The target is a DUF739 domain-containing protein from Selenomonas.

Target sequence, possibly one domain of the protein: MGAQFNYNKLKGRIVEKLGSQTALATQMGISAITLTQKLKGRVAFKNDEILHMSRILDIPSNDIPVYFFCNED

Starting nanobody, numbered sequentially rather than by an antibody scheme: QVQLQESGGGLVQPGGSLRLSCAASGTNSRLNPAGWYRQAPGKERELVASINSRGKTLYAESVEGRFTISRDNVKNTLYLQMNSLKPEDTAMYYCRDLRRNSWGQGTQVTVSS

Here is the predicted structure of the unmutated complex.
């Protein structure tokens, strides 16, 4: 079991830009179940997924680590 | 209050190497998570590399395989090893304490023959 991850800022951005996590999963080309497991910290985000999500969510380069790196313990 | 001081910049020939350091001082300072950013003249500041509390790293595509971020938690020091430097790496390099959202003053890296 990995450390507990808190992606609350990322989840907030997902709702703000797309309205739902399901909408994000569709745009990423992955299942909603897969995205849920990643947001719970059960499966890690790959670096290419982080960059892809950042483009979809309009996250500037400066802010990528704020959304993906600051909420891990 | 956390203060961040970068060092190790300078003038280097293409293909050369530099090692940047960022020392954190102040009460409870840890640089954890942290990152390196750079800003070339006339361009926006961009992420170069970051490292989280568990040691996971993320690199910009333009530096992947050439740069290595690391952290010494005992010394509260963040490092950026830059190998195979190119002229397009010329920029002011900044370290950032991601938890406190604080920045150092920067260290200039210039890659030129």
């Amino acid at each position: 079991m990995g450390a507990q991850f808190n992606y609350n800022k990322l989840k907030g951005r997902i709702v703000e830009k797309l309205g739902s996590q399901t909408a994000l999963a569709t745009q990423m080309g992955i299942s909603a179940i897969t995205l849920t497991q990643k947001l719970k910290g059960r499966v890690a985000f790959k670096n290419d997924e982080i960059l892809h999500m950042s483009r979809i969510l309009d996250i500037p380069s400066n802010d990528i680590p704020v959304y993906f790196f600051c909420n891990e313990d | 209050q956390v203060q961040l001081q970068e060092s190790g910049g300078g003038l280097v020939q293409p293909g050369g190497s530099l090692r940047l350091s960022c020392a954190a001082s102040g009460t409870n300072s840890r640089l954890n998570p942290a990152g390196w950013y750079r800003q070339a003249p006339g361009k926006e500041r961009e992420l170069v590399a970051s490292i989280n509390s568990r040691g996971k790293t993320l690199y910009a595509e333009s530096v992947e395989g050439r740069f290595t971020i690391s952290r010494d938690n005992v010394k509260n020091t963040l490092y950026l090893q830059m190998n195979s430097l190119k002229p397009e790496d010329t920029a002011m390099y900044y370290c950032r304490d991601l938890r406190r959202n604080s920045w150092g003053q920067g260290t200039q890296v210039t890659v030129s023959s």

All structures and binding effects described here are computed, not measured.

## Mutant 1: Leu98Asn

The Leu98Asn mutant is classified by prediction as affinity-reducing. In the starting binder, Leu98 of CDR3 rests against the target's Pro65 and Cys70. With asparagine there, no reliable bound arrangement emerges, so its contacts are unknown. A polar amide is probably a poor partner for these nonpolar side chains. The starting sequence remains the working design.

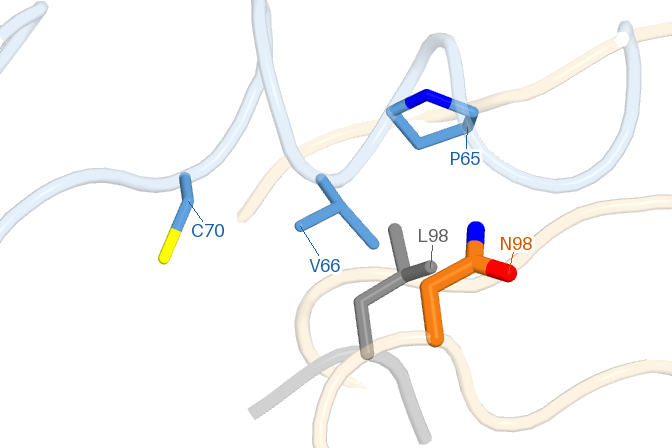
Leu98Asn near the target's Pro65, Val66 and Cys70, with the old side chain gray, the new one orange and target residues blue. Each close-up shows one of several predicted models, with close polar atoms joined by dashes; the text goes by what most predictions agree on, which may be fewer bonds.

## Mutant 2: Leu58Met and Arg96Gln

After Leu58Met and Arg96Gln, the modelled interface is plausibly less stable. Leu58 of CDR2 originally lies against the target's Asn47 and Phe69, while Arg96 of CDR3 hydrogen-bonds to the backbone of target Asn62. The mutant cannot be placed with confidence. A more flexible side chain at 58 or a shorter, uncharged one at 96 could be responsible, and neither swap is kept.

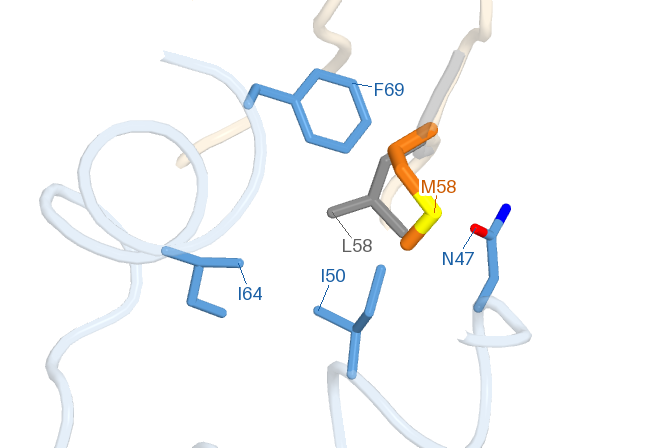
Leu58Met, overlaid on the earlier design's pose, with target Asn47, Ile50, Ile64 and Phe69.

## Mutant 3: Leu98Phe

In the computational screen, Leu98Phe is predicted to leave binding about unchanged. Phenylalanine keeps the contact with target Pro65 but gives up Cys70. Elsewhere, binder Asn52 meets target Phe5, and binder Ser53 hydrogen-bonds to target Asn71. Set beside the asparagine result, this suggests that nonpolar character matters more than exact shape at 98. The working design keeps leucine.

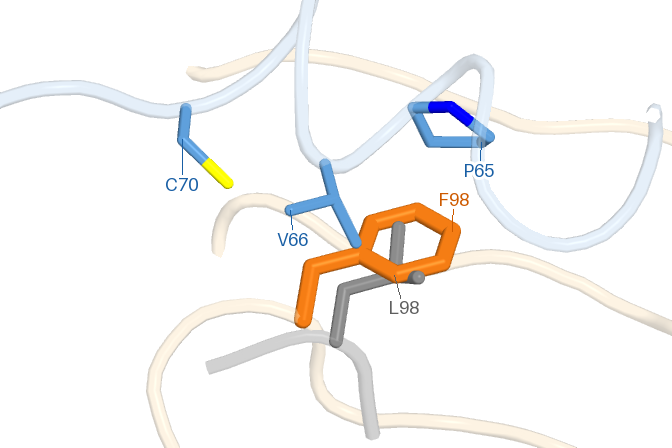
Leu98Phe beside target Pro65, Val66 and Cys70.

## Mutant 4: Leu58Ile

When Leu58Ile enters the binder, predicted affinity falls. Leucine's packing against target Asn47 and Phe69 gives way to a complex too uncertain to interpret. The two side chains are isomers, but isoleucine branches closer to the backbone, so this site appears to demand a particular shape as well as hydrophobicity. The swap is dropped.

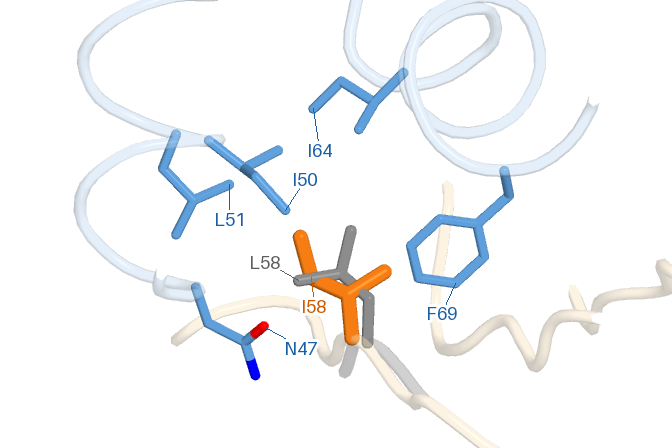
Leu58Ile among target Asn47, Ile50, Leu51, Ile64 and Phe69.

## Mutant 5: Lys56Arg

The computed classification of Lys56Arg is roughly affinity-neutral. At this CDR2 position, lysine and arginine alike hydrogen-bond to the target's Phe45 backbone and to Asn47, and both lie against its Phe69. One long, positive donor seems to stand in for another, and a new contact between binder Leu58 and target Leu51 brings no evident benefit. The working design is unchanged.

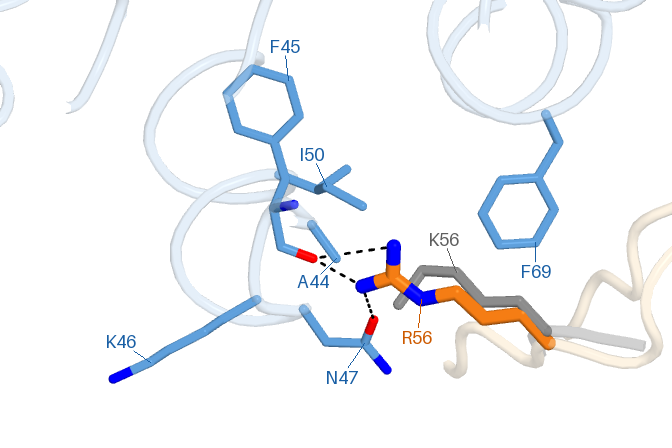
Lys56Arg with target Phe45, Lys46, Asn47 and Phe69.

## Mutant 6: Pro33Ala and Arg99Lys

With Pro33Ala and Arg99Lys, the modelled interface is plausibly more stable. Pro33 of CDR1 contacts target Cys70, and alanine reaches Phe69 as well. In CDR3, Arg99 has no consistent partner, whereas lysine settles against Cys70. Removing the proline ring may let CDR1 sit closer, and lysine's methylene chain may add nonpolar packing, but their contributions cannot be separated. Both swaps pass into the working design.

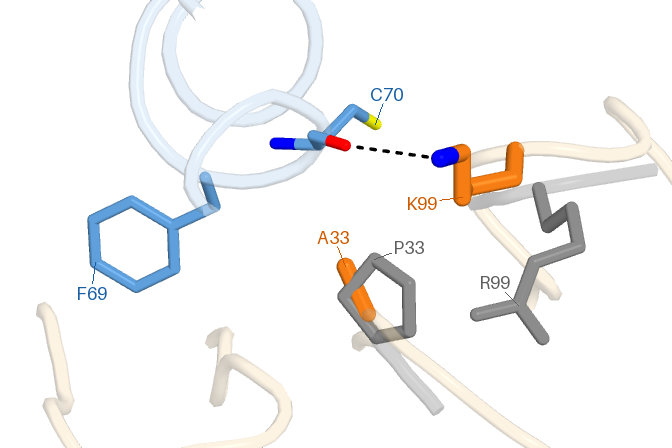
Pro33Ala and Arg99Lys beside target Phe69 and Cys70.

## Mutant 7: Ser50Trp

Ser50Trp is predicted to weaken binding. Like serine, tryptophan at this CDR2 position touches target Pro65 and Phe69, but the surrounding contacts change. The binder's framework Leu47 gains a backbone hydrogen bond to target Ser61 and contact with Ile64, and binder Leu58 reaches target Ile50. However, binder Ala33 loses Phe69 and Cys70, and the backbone of binder Arg45 loses its bond to target Asn62. The rigid, bulky indole may wedge CDR1 away from the target. Serine stays.

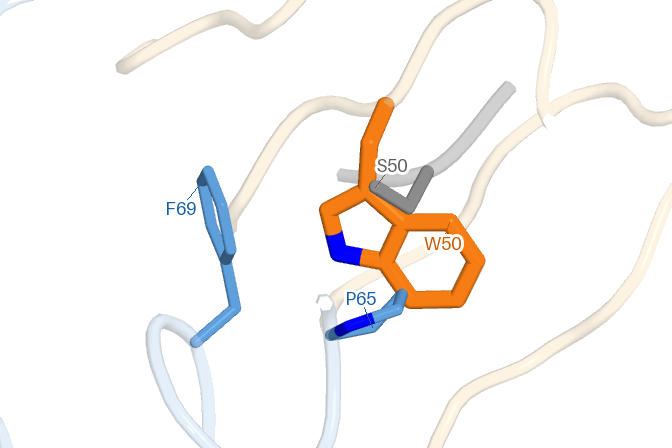
Ser50Trp with target Pro65 and Phe69.

## Mutant 8: Ser53Met and Arg54Asn

When Ser53Met and Arg54Asn are put into CDR2, predicted affinity roughly holds. Ser53 has no lasting contact, and methionine only grazes target Asn71. Arg54 brushes target Gln4 and Glu72, while asparagine brushes Gln4 and Phe5. Exchanging such marginal contacts probably changes little, although opposing effects could also cancel. Neither swap is carried forward.

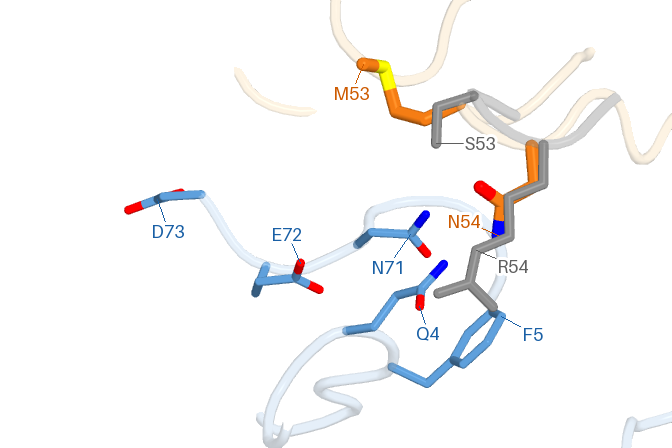
Ser53Met and Arg54Asn near target Gln4, Phe5, Asn71 and Glu72.

## Mutant 9: Lys56Gln

Computation classifies Lys56Gln as affinity-enhancing. Glutamine preserves lysine's hydrogen bonds to the target's Phe45 backbone and Asn47, along with its packing against Phe69, while binder Ala33 loses touch with Phe69. These contacts do not explain the gain. One possibility, consistent with arginine behaving like lysine, is that a neutral amide makes the same bonds without holding a positive charge near target Lys46. Gln56 joins the working design.

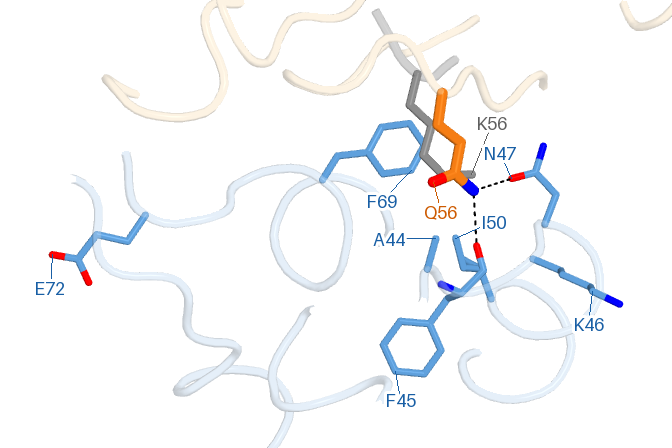
Lys56Gln with target Phe45, Lys46, Asn47 and Phe69.

## Mutant 10: Ile51Phe

The computed interface after Ile51Phe is plausibly less stable. Either residue at this CDR2 position makes only glancing contact with target Phe69, so the interface offers no explanation. This side chain commonly faces the nanobody core, where a larger ring might disturb the loop's support. Isoleucine is retained.

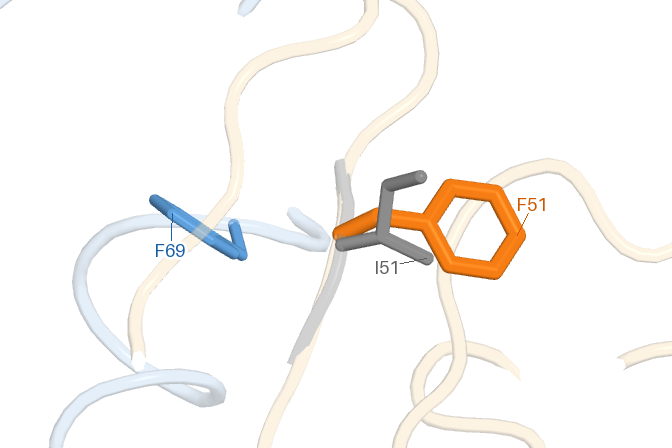
Ile51Phe near target Phe69.

## Mutant 11: Leu58Asn

In the screen, Leu58Asn is predicted to weaken binding greatly. Leucine sits against target Asn47 and Phe69, whereas the mutant yields no trustworthy binding geometry. Asparagine branches at the same point as leucine but is polar, and burying its amide beside an aromatic ring would probably be costly. The working design keeps Leu58.

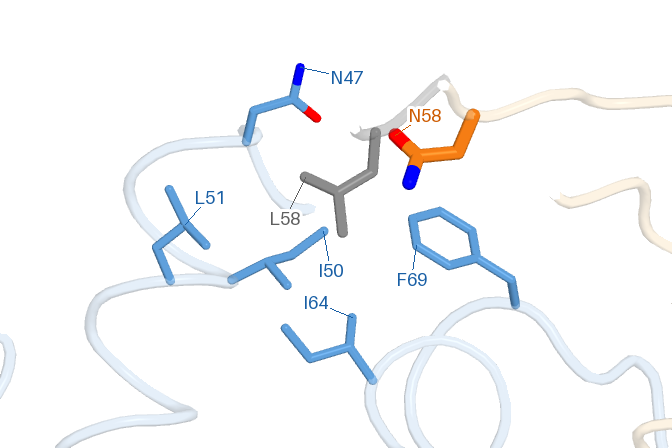
Leu58Asn among target Asn47, Ile50, Leu51, Ile64 and Phe69.

## Mutant 12: Leu58Pro

With Leu58Pro in the binder, predicted affinity falls sharply. Again, no dependable complex shows what becomes of the contacts with target Asn47 and Phe69. Proline lacks leucine's reach and constrains the backbone, which might also disturb the hydrogen bond between the neighbouring Thr57 backbone and target Asn47. The swap is discarded.

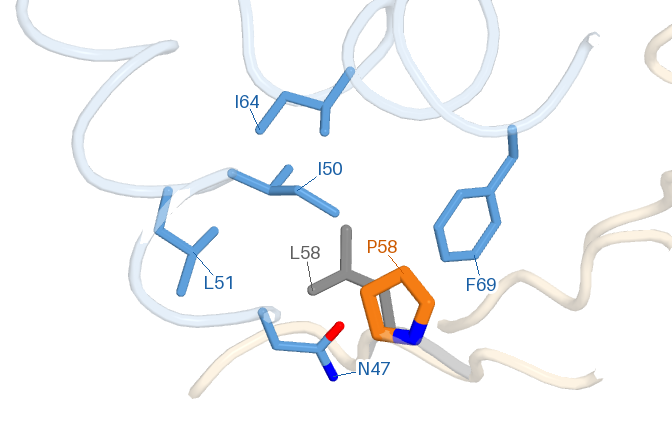
Leu58Pro, overlaid on the earlier design's pose, with target Asn47, Ile50, Leu51, Ile64 and Phe69.

## Mutant 13: Ser50Met

The predicted classification of Ser50Met is approximately affinity-neutral. Methionine keeps serine's contacts with target Pro65 and Phe69 and adds Ile64, and the binder shifts on the target. Its framework Tyr37 moves a hydrogen bond from the backbone of target Asn62 to that of Ser61, and its Leu58 reaches target Ile50. Meanwhile, binder Arg45 and Leu47 lose their backbone bonds to Asn62. The added packing may simply offset the lost bonds, and Ser50 remains.

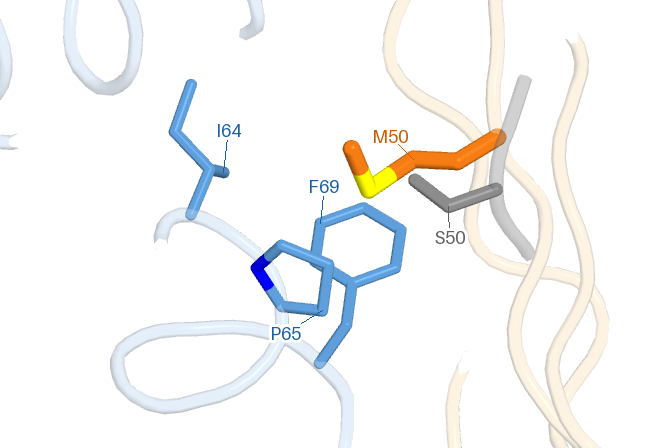
Ser50Met beside target Ile64, Pro65 and Phe69.

## Mutant 14: Ser50Gly

After Ser50Gly, the modelled interface is plausibly about as stable as before. Glycine loses target Pro65 and only skims Phe69. Binder Arg45 and Leu47 lose their backbone bonds to target Asn62, and binder Gln56 its bond to Asn47. In exchange, Leu47 hydrogen-bonds to target Ser61 and lies against Ser61 and Ile64. The interface seems able to compensate for the missing side chain. The working design stays as it is.

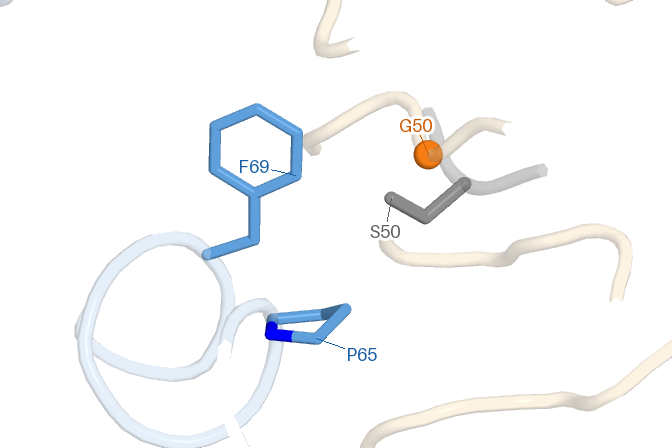
Ser50Gly with target Pro65 and Phe69.

## Mutant 15: Ser53Val

Ser53Val is predicted to strengthen binding greatly. Where serine has no steady partner, valine fits against target Asn71. Asn32 of CDR1 now also touches Asn71 and hydrogen-bonds to its backbone, and binder Ala33 regains Phe69, although binder Tyr37 stops packing against Asn62. A compact, branched side chain may seat CDR1 and CDR2 together on this stretch of the target. Flexible methionine showed no such benefit, though it was tested only alongside Arg54Asn. Val53 enters the working design.

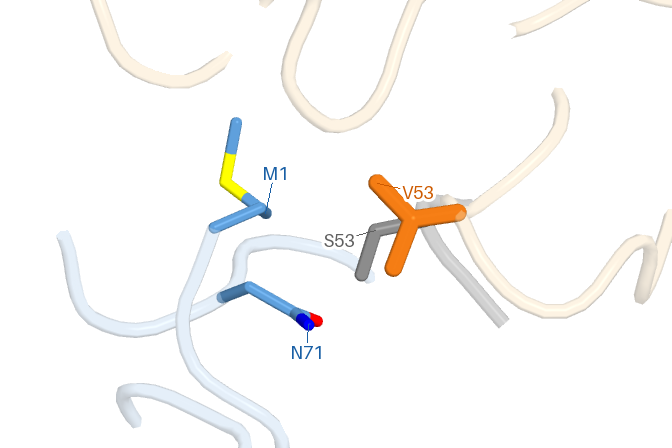
Ser53Val near target Met1 and Asn71.

## Mutant 16: Leu58Tyr and Arg96Lys

When Leu58Tyr and Arg96Lys are introduced, predicted affinity drops steeply. Tyrosine keeps target Asn47 and Phe69 and adds Ile50, Leu51 and Ile64, while lysine loses arginine's faint contacts with target Asn62 and Val66. The binder repositions, so that its Val53 meets target Glu72, its Arg54 bonds to the Gly41 backbone and its Gln56 touches Ala44. In CDR1, however, Asn32 loses target Asn71 and Ala33 loses Cys70. The larger ring may tilt that loop away, but the effect of Arg96Lys is not isolated. Neither swap is kept.

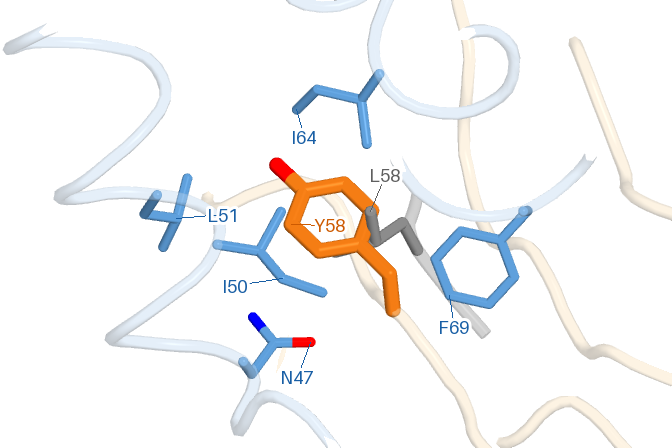
Leu58Tyr among target Asn47, Ile50, Leu51, Ile64 and Phe69.

## What the predictions favor

The best design carries Pro33Ala, Ser53Val, Lys56Gln and Arg99Lys. Its interface is confidently modelled, and it is predicted to bind far better than the starting nanobody.

Final sequence: QVQLQESGGGLVQPGGSLRLSCAASGTNSRLNAAGWYRQAPGKERELVASINVRGQTLYAESVEGRFTISRDNVKNTLYLQMNSLKPEDTAMYYCRDLKRNSWGQGTQVTVSS

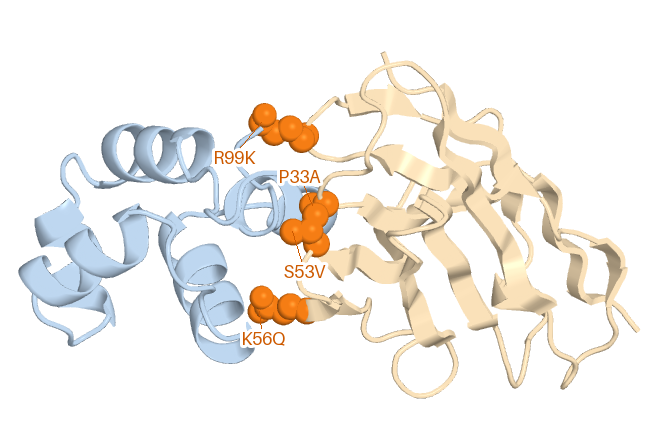
The final complex, with the target pale blue, the binder pale orange and the side chains that differ from the start as orange spheres.

The predictions favor a binder that covers the target's nonpolar Pro65, Phe69 and Cys70 and makes hydrogen bonds around them. On one side, binder Gln56 and Thr57 engage target Asn47. On another, framework Tyr37, Arg45 and Leu47 hold target Asn62. Near the target's chain ends, binder Asn32 and Val53 meet Asn71, Arg54 bonds to the backbones of Ala3 and Arg42, and Lys99 forms a salt bridge with Asp73.

The preferred binder side chains are leucine at 58, a small branched hydrophobe such as valine at 53, a neutral hydrogen-bonding glutamine at 56, a nonpolar residue at 98, and Ala33 together with Lys99. Position 50 accepts serine, glycine or methionine. The predictions disfavor bulky aromatics at 50 and 51, asparagine at 98, and replacing Leu58, since every mutant lacking it fares worse. Extra local packing appears to be of little value when it comes at the cost of CDR1's hold on the target stretch from Phe69 to Asn71.